# Interface mutations in an antibody Fv against a bacterial carrier domain-containing protein

Target, a bacterial carrier domain-containing protein: MSNSADRLRQAADSEDEIEHVILGHIKADFVADAACELHPETSLEGVVDSTAIMELVVWIEGVFGFTVELDDITPDNFGSVRQLARWIARNTNRKGC

Starting Fv, with VH and VL each numbered sequentially: VH: QVQLQQSDAELVKPGASVKISCKASGYTLTSSLSHWVKQKPEQGLEWIGYIRPSDGETKYNEKFKGKATLTADKSSSTAYMQLNSLTSEDSAVYFCKMGSALYWGQGTTLTVSS VL: DIVMTQSQKFMSTSLGNRVSVTCKASQNVDIFLAWFQQKPGQSPKTLIYSASFLISGVPDRFTGSGSGTDFTLTINNVQSEDLAEYFCQQYDSLPFTFGGGTKLEIK

Predicted complex (target, then binder):
Amino acid sequence: MSNSADRLRQAADSEDEIEHVILGHIKADFVADAACELHPETSLEGVVDSTAIMELVVWIEGVFGFTVELDDITPDNFGSVRQLARWIARNTNRKGC
Amino acid sequence: QVQLQQSDAELVKPGASVKISCKASGYTLTSSLSHWVKQKPEQGLEWIGYIRPSDGETKYNEKFKGKATLTADKSSSTAYMQLNSLTSEDSAVYFCKMGSALYWGQGTTLTVSS
Amino acid sequence: DIVMTQSQKFMSTSLGNRVSVTCKASQNVDIFLAWFQQKPGQSPKTLIYSASFLISGVPDRFTGSGSGTDFTLTINNVQSEDLAEYFCQQYDSLPFTFGGGTKLEIK
């Protein structure tokens, strides 16, 4: 195993680990208000705007080591943290670093 | 390629003010939080606060309220930190950081000397 | 404020050894703990998010473990380029706080 990204592609519950990484990032870098409870199933609509989505994409590319295509930025992939984590998990197997 | 370029080192006298800049390239500085961190020799890192450029929201560590003022200019993708009423205790290296610290500026050394 | 404690300020080791840097939080921070490496004269570099997730490009000889209040950064097979100071940071709640740092030296 070379690093956490590779381990997540092969480890059980990789979606859960990716969810927590994304939640922590959004909490620290987009929404720092302790009164706002962000859960994996919460719709990202209203939490992050379209500009924030592009900033999030840059971060995803840096942390997970793959390129996000414009066609990948869809409500099915970016609608919630859970959807995003599921999509990232699929793409770390397909696109690689 | 995301880069955070900070302004040059400053040598200033006690009582003065300084404004440190942090320009992002390859990264749109609008909705994500721009954080500032202080590092003194022989001391760890201290979080100063953040600004969200899209709406100007700021939060400050209580230790830095009245000392630091954070602003941002979305059109130039630049965040700023002003430090007021400088004393020797403000001599430090100051960093901007973004993306949950995935991206750090190179640091700006501030020396406050009488 | 959540106090992050790195009880050892200095650690000495030899090339090829295994070292562990510890970090304790004064209250539960779940897994919202990051590890940074800072080499002399440089900016910090993030090694690990979420207590155990290695960022792409970080050598796999670095591992992170723990949750809640007790966290460990382990460096296996220490190399000369690992000479640095290591910091933990919690990002669970404001104000975000850092550990005091652990300087790794090679004897």

All structures and effects described here were predicted, and none was measured.

## The VH CDR-H1 loop

VH S31R was a predicted loser for binding the target, by a wide margin. VH Ser31 had hydrogen-bonded to target Asp49, rested against Ala52 and bonded to Glu55 through its backbone. The mutant could not be placed reliably, suggesting that arginine was too long for this site despite the nearby acidic groups.

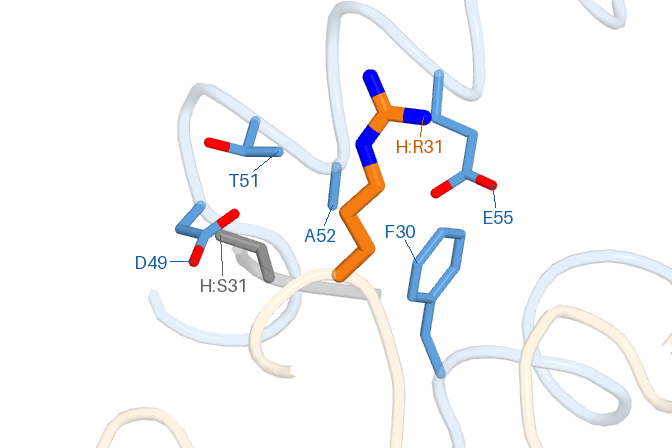
VH S31R beside target Asp49, Ala52 and Glu55, with the old side chain in gray, the new one in orange and target residues in blue. The close-ups each come from a single predicted structure, whose polar contacts are dashed; the text follows the consensus of the predictions, so the two can differ.

Against the target, the VH L29F form was predicted to perform far worse than the baseline, still the starting Fv. VH Leu29 had only grazed target Glu55, so its contacts did not explain why the mutant lacked a dependable pose. The larger ring may have distorted the loop.

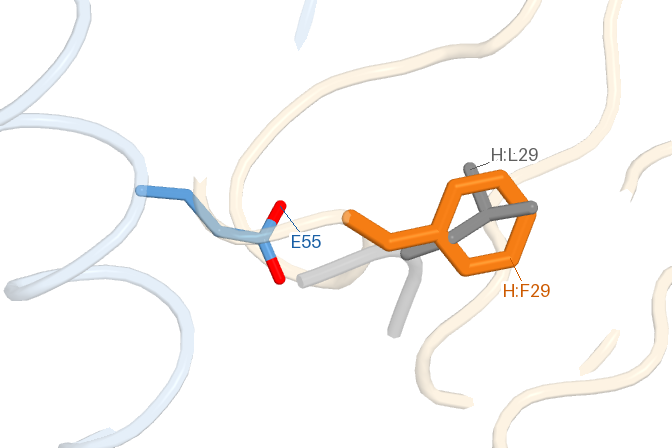
VH L29F laid onto the baseline pose, near target Glu55.

## VH CDR-H3 and VL CDR-L2

In a word, the prediction for VH G99N was neutral. The backbone of VH Gly99 had hydrogen-bonded to target Asp29 and Trp59. Asparagine instead lay against Trp59, while VH His35 gained a bond to target Asp29. Gains and losses plausibly cancelled, and the mutation was not kept.

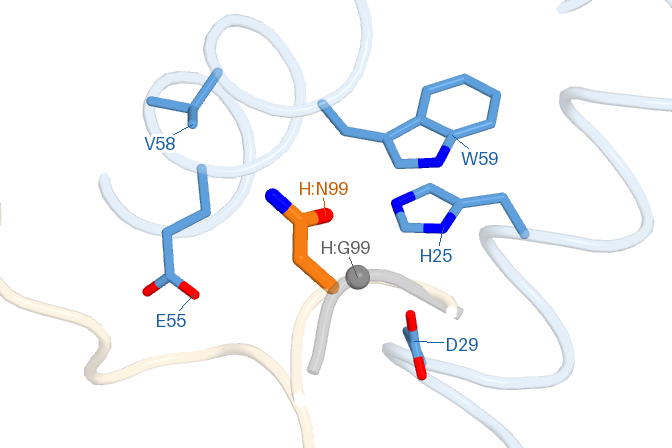
VH G99N with target Asp29, Val58 and Trp59.

VH Y103I came out as a loser for predicted binding. VH Tyr103 had hydrogen-bonded to the backbone of target Val58, and the mutant's placement was uncertain. A shorter, branched side chain may have been a poor substitute for the aromatic ring.

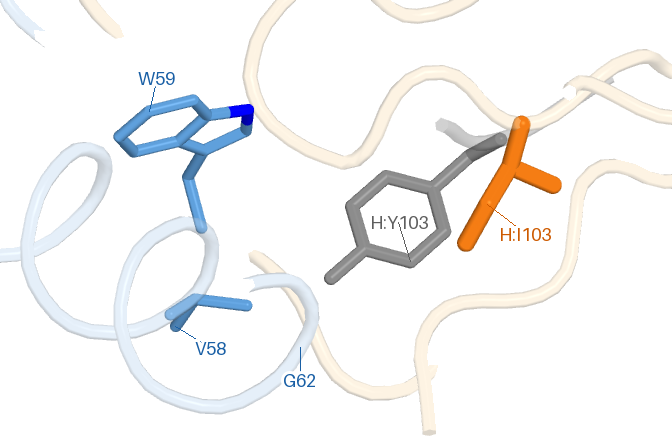
VH Y103I laid onto the baseline pose, with target Val58, Trp59 and Gly62.

The VL S50Y form was computed to bind far worse than the baseline. VL Ser50 had made only glancing contact with target His20 and Val21, and no trustworthy complex emerged with tyrosine. The gap beside this target helix was probably too narrow for a ring.

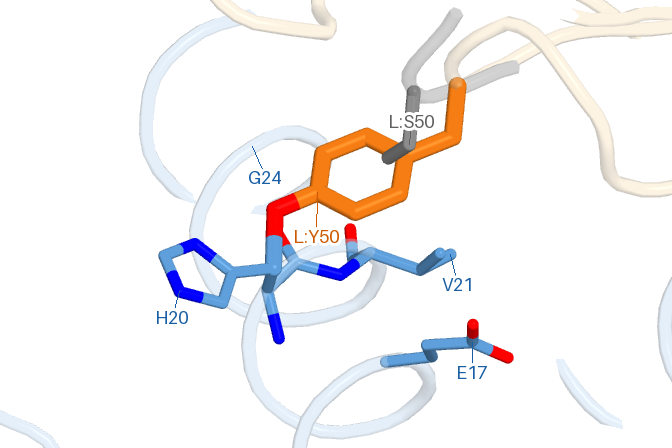
VL S50Y with target Glu17, His20, Val21 and Gly24.

The predicted verdict on VH L102Y was worse. VH Leu102 had sat against target Trp59, Gly62 and Val63, a largely nonpolar helical patch suited to an aliphatic side chain. The mutant had no well-defined pose, perhaps because tyrosine was too long and rigid to settle there.

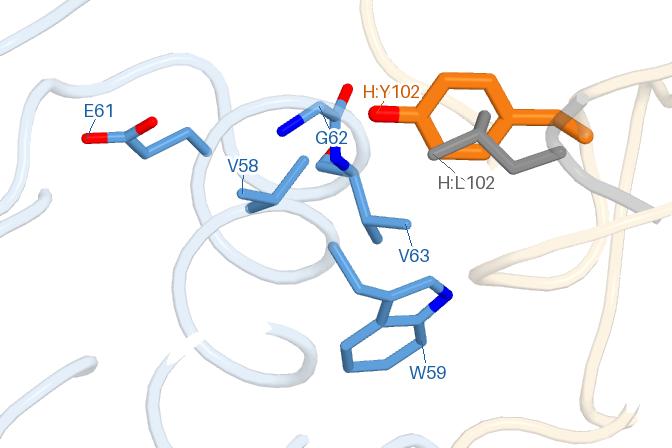
VH L102Y laid onto the baseline pose, with target Trp59, Gly62 and Val63.

## The first CDRs of VH and VL

VH S31P was a heavy loser for modelled binding. The contacts of VH Ser31 with target Asp49, Ala52 and Glu55 gave way to an unreliable pose. Proline lacks both a hydroxyl and a backbone NH, and together with the arginine result this suggested a need for a small hydrogen-bonding residue.

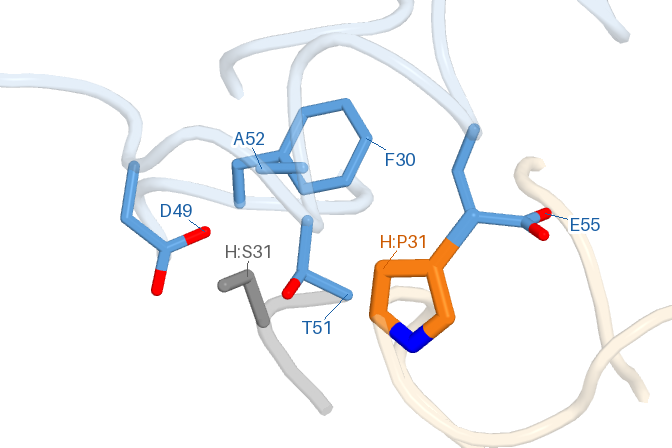
VH S31P with target Asp49, Ala52 and Glu55.

Against the target, the VH L33F form was predicted to perform better than the baseline. VH Leu33 had touched target Asp29 and Phe30 and shared a backbone-to-backbone hydrogen bond with Asp29. Phenylalanine kept all of this and also reached target Ala28, Val31 and Ala32. VH His35 gained a bond to target Asp29, but that had also appeared in the neutral VH G99N, making the ring's broader coverage the likelier cause. VH L33F was carried forward.

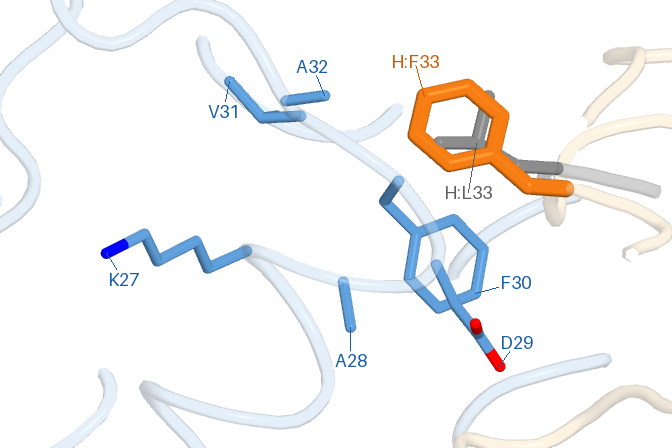
VH L33F along target Lys27 through Ala32.

In brief, the prediction for VL F32Y was far worse than the new baseline. VL Phe32 had lain over target Gly24, where the absence of a side chain lets a ring approach the helix closely. The mutant could not be positioned with confidence, possibly because its hydroxyl found neither room nor a partner.

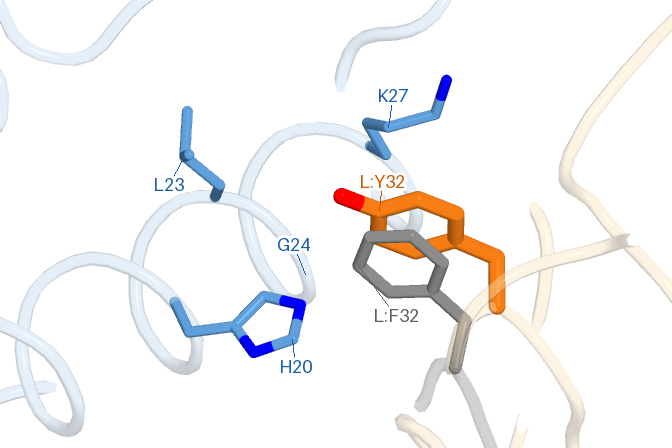
VL F32Y with target His20, Leu23, Gly24 and Lys27.

VH S32T was a predicted loser for binding. VH Ser32 had contacted target Phe30 and held target Glu55 through both side-chain and backbone hydrogen bonds. Threonine retained a hydroxyl but yielded no reliable complex, so its extra methyl group may have crowded the site.

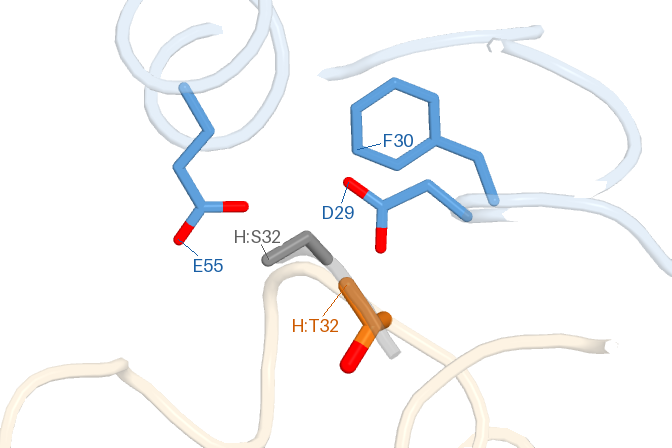
VH S32T with target Asp29, Phe30 and Glu55.

## Contacts around target Asp29 and Trp59

The VH G99L form was predicted to bind far better than the baseline. Leucine kept glycine's backbone hydrogen bond to target Asp29, gave up the one to Trp59, and packed against Val58 and Trp59. Elsewhere, VH Ser100 gained contact with target His25 and VL Tyr49 bonded to target Trp59, while VL Ser50 lost a bond to the backbone of target Val21. Leucine probably filled a nonpolar space that glycine left empty and the polar asparagine suited less well. VH G99L joined VH L33F in the baseline.

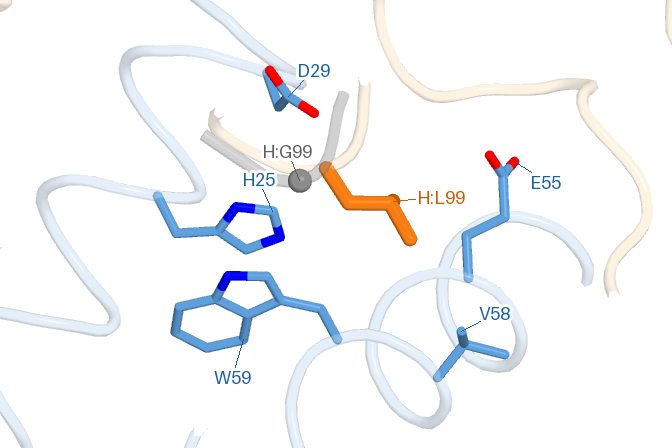
VH G99L with target His25, Asp29, Val58 and Trp59.

In a word, the computed outcome of VL I55L was worse. VL Ile55 had brushed target Gly62 and Val63, whereas leucine brushed only Val63. So small a change in contacts did not readily explain the decline.

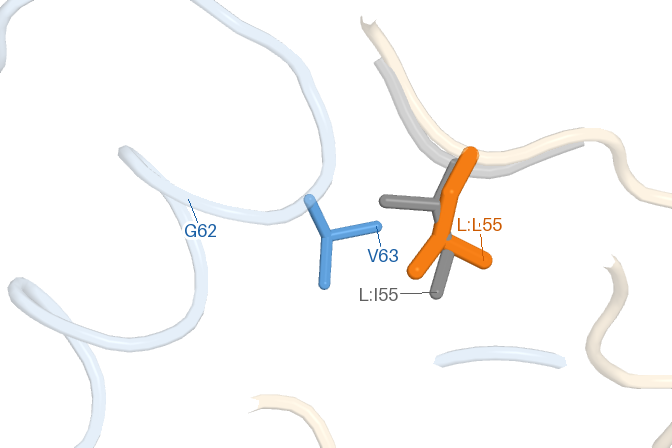
VL I55L with target Gly62 and Val63.

VH R52F was a loser for predicted binding, and by a large margin. VH Arg52 had hydrogen-bonded to the backbone of target Phe30, which a phenylalanine side chain cannot do. The mutant's pose was uncertain, consistent with the loss of a polar anchor.

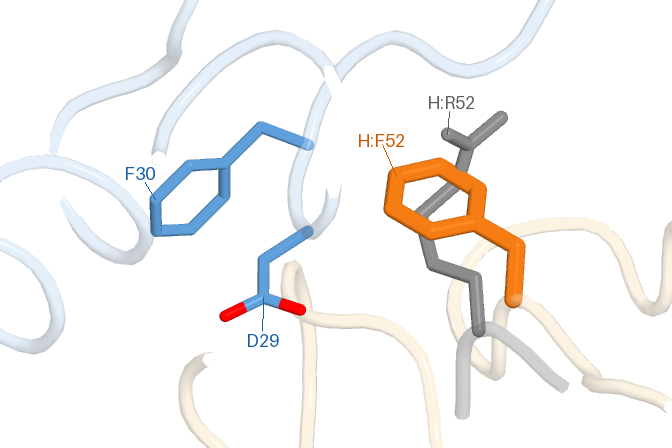
VH R52F with target Asp29 and Phe30.

Against the target, the VH Y103F form was modelled on a par with the baseline. By this stage VH Tyr103 no longer bonded to target Val58 and only skimmed Gly62. Phenylalanine rested on target Val58, and VH Leu99 gained contact with target His25. The hydroxyl thus seemed dispensable in this background, while the earlier isoleucine result suggested that the ring mattered. Tyrosine was retained.

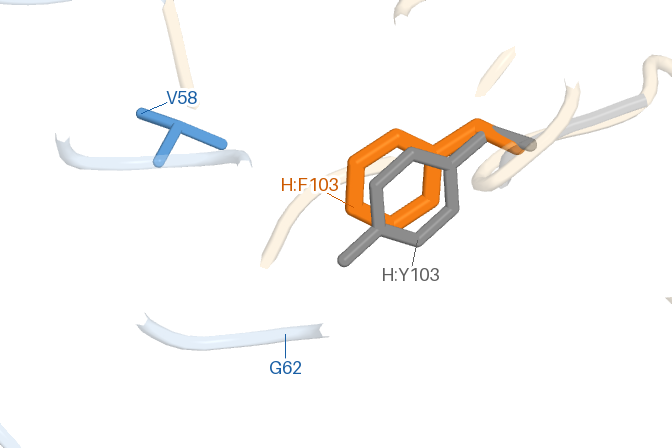
VH Y103F with target Val58 and Gly62.

The prediction for VH S100H could be summed up as neutral. Histidine kept serine's packing against target His25 and its backbone bond to Asp29, but exchanged the hydrogen bond to His25 for contact with Ala28. The trade appeared to be even, and serine stayed.

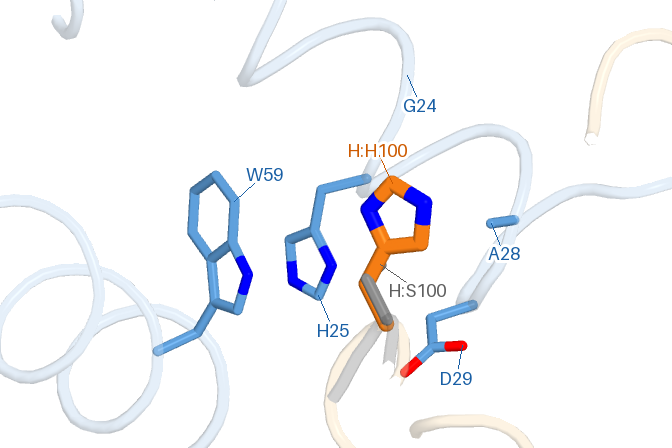
VH S100H with target His25, Ala28 and Asp29.

VH L99I was a loser for computed binding. Isoleucine preserved the backbone bond to target Asp29 and the contact with Trp59 but no longer reached Val58, and VL Tyr49 lost its bond to target Trp59. Since the two residues are isomers, shape apparently mattered as well as hydrophobicity.

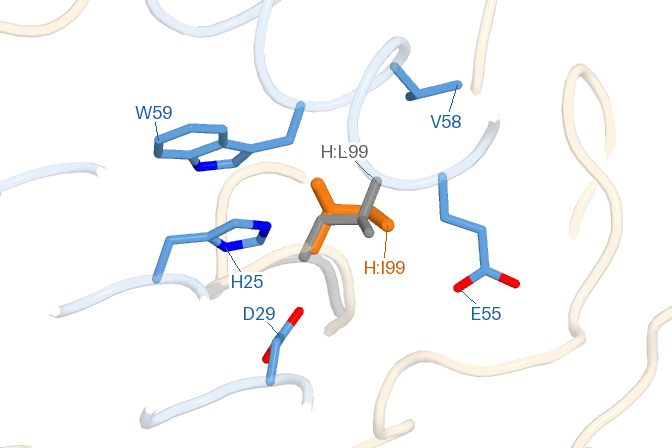
VH L99I with target Asp29, Val58 and Trp59.

## VH CDR-H1 and VL CDR-L1 side chains

The VH S32V form was predicted to perform worse than the baseline. Valine nestled against target Asp29, Phe30 and Glu55 and kept the backbone bond to Glu55, but serine's side-chain bond was gone. VH Tyr50 also lost contact with target Ala32. Taken with the threonine result, this suggested that the site preferred an unbranched side chain bearing a hydroxyl.

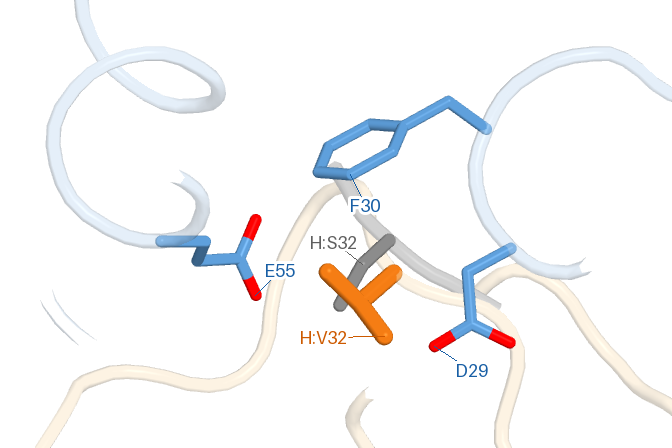
VH S32V with target Asp29, Phe30 and Glu55.

In a word, the prediction for VL I31G was better. VL Ile31 had leaned on target His20, which glycine scarcely reached. However, target His20 gained a hydrogen bond with the backbone of VL Asp30 and contact with VL Phe32. Farther away, VH Thr30 gained contact with target Thr51 as VH Ser31 lost a bond to it. Removing the side chain may have let its neighbors settle closer to the helix, and the mutation was kept.

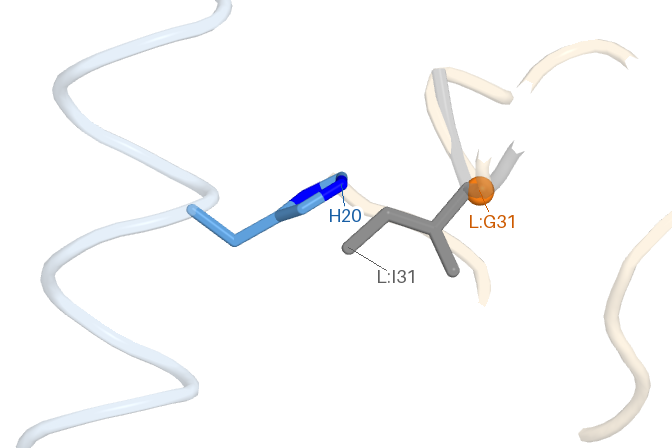
VL I31G with target His20.

## The whole interface

The best design combined VH L33F, VH G99L and VL I31G. It was predicted to bind far better than the starting Fv, and its interface was modelled with confidence.

Final Fv: VH: QVQLQQSDAELVKPGASVKISCKASGYTLTSSFSHWVKQKPEQGLEWIGYIRPSDGETKYNEKFKGKATLTADKSSSTAYMQLNSLTSEDSAVYFCKMLSALYWGQGTTLTVSS VL: DIVMTQSQKFMSTSLGNRVSVTCKASQNVDGFLAWFQQKPGQSPKTLIYSASFLISGVPDRFTGSGSGTDFTLTINNVQSEDLAEYFCQQYDSLPFTFGGGTKLEIK

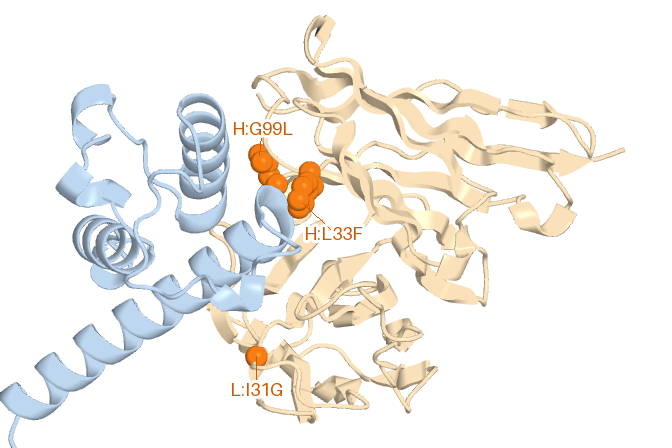
The final complex, with the target in pale blue, the Fv in pale orange and the side chains that differ from the start as orange spheres.

The predictions favored well-shaped nonpolar bulk at two sites: phenylalanine at VH 33, spread over target Ala28 to Ala32, and leucine at VH 99, reaching both target Val58 and Trp59. Each also held target Asp29 through its backbone. Around them, the models preferred VH Leu102 against target Trp59 and Val63, VL Phe32 over target Gly24, isoleucine at VL 55 and an aromatic ring at VH 103.

The favored polar anchors were VH Ser31 and VH Ser32, facing target Asp49 and Glu55, and VH Arg52 on the backbone of target Phe30. VH 100 accepted either serine or histidine. Near target His20, small residues fared best, with glycine at VL 31 and serine at VL 50.

The predictions argued against replacing those anchors, introducing rings at VH 29, VH 102 or VL 50, and adding a hydroxyl to VL Phe32. Even swaps between leucine and isoleucine were costly at VH 99 and VL 55. Added bulk was favored only where it extended nonpolar contact and kept the backbone bond to target Asp29.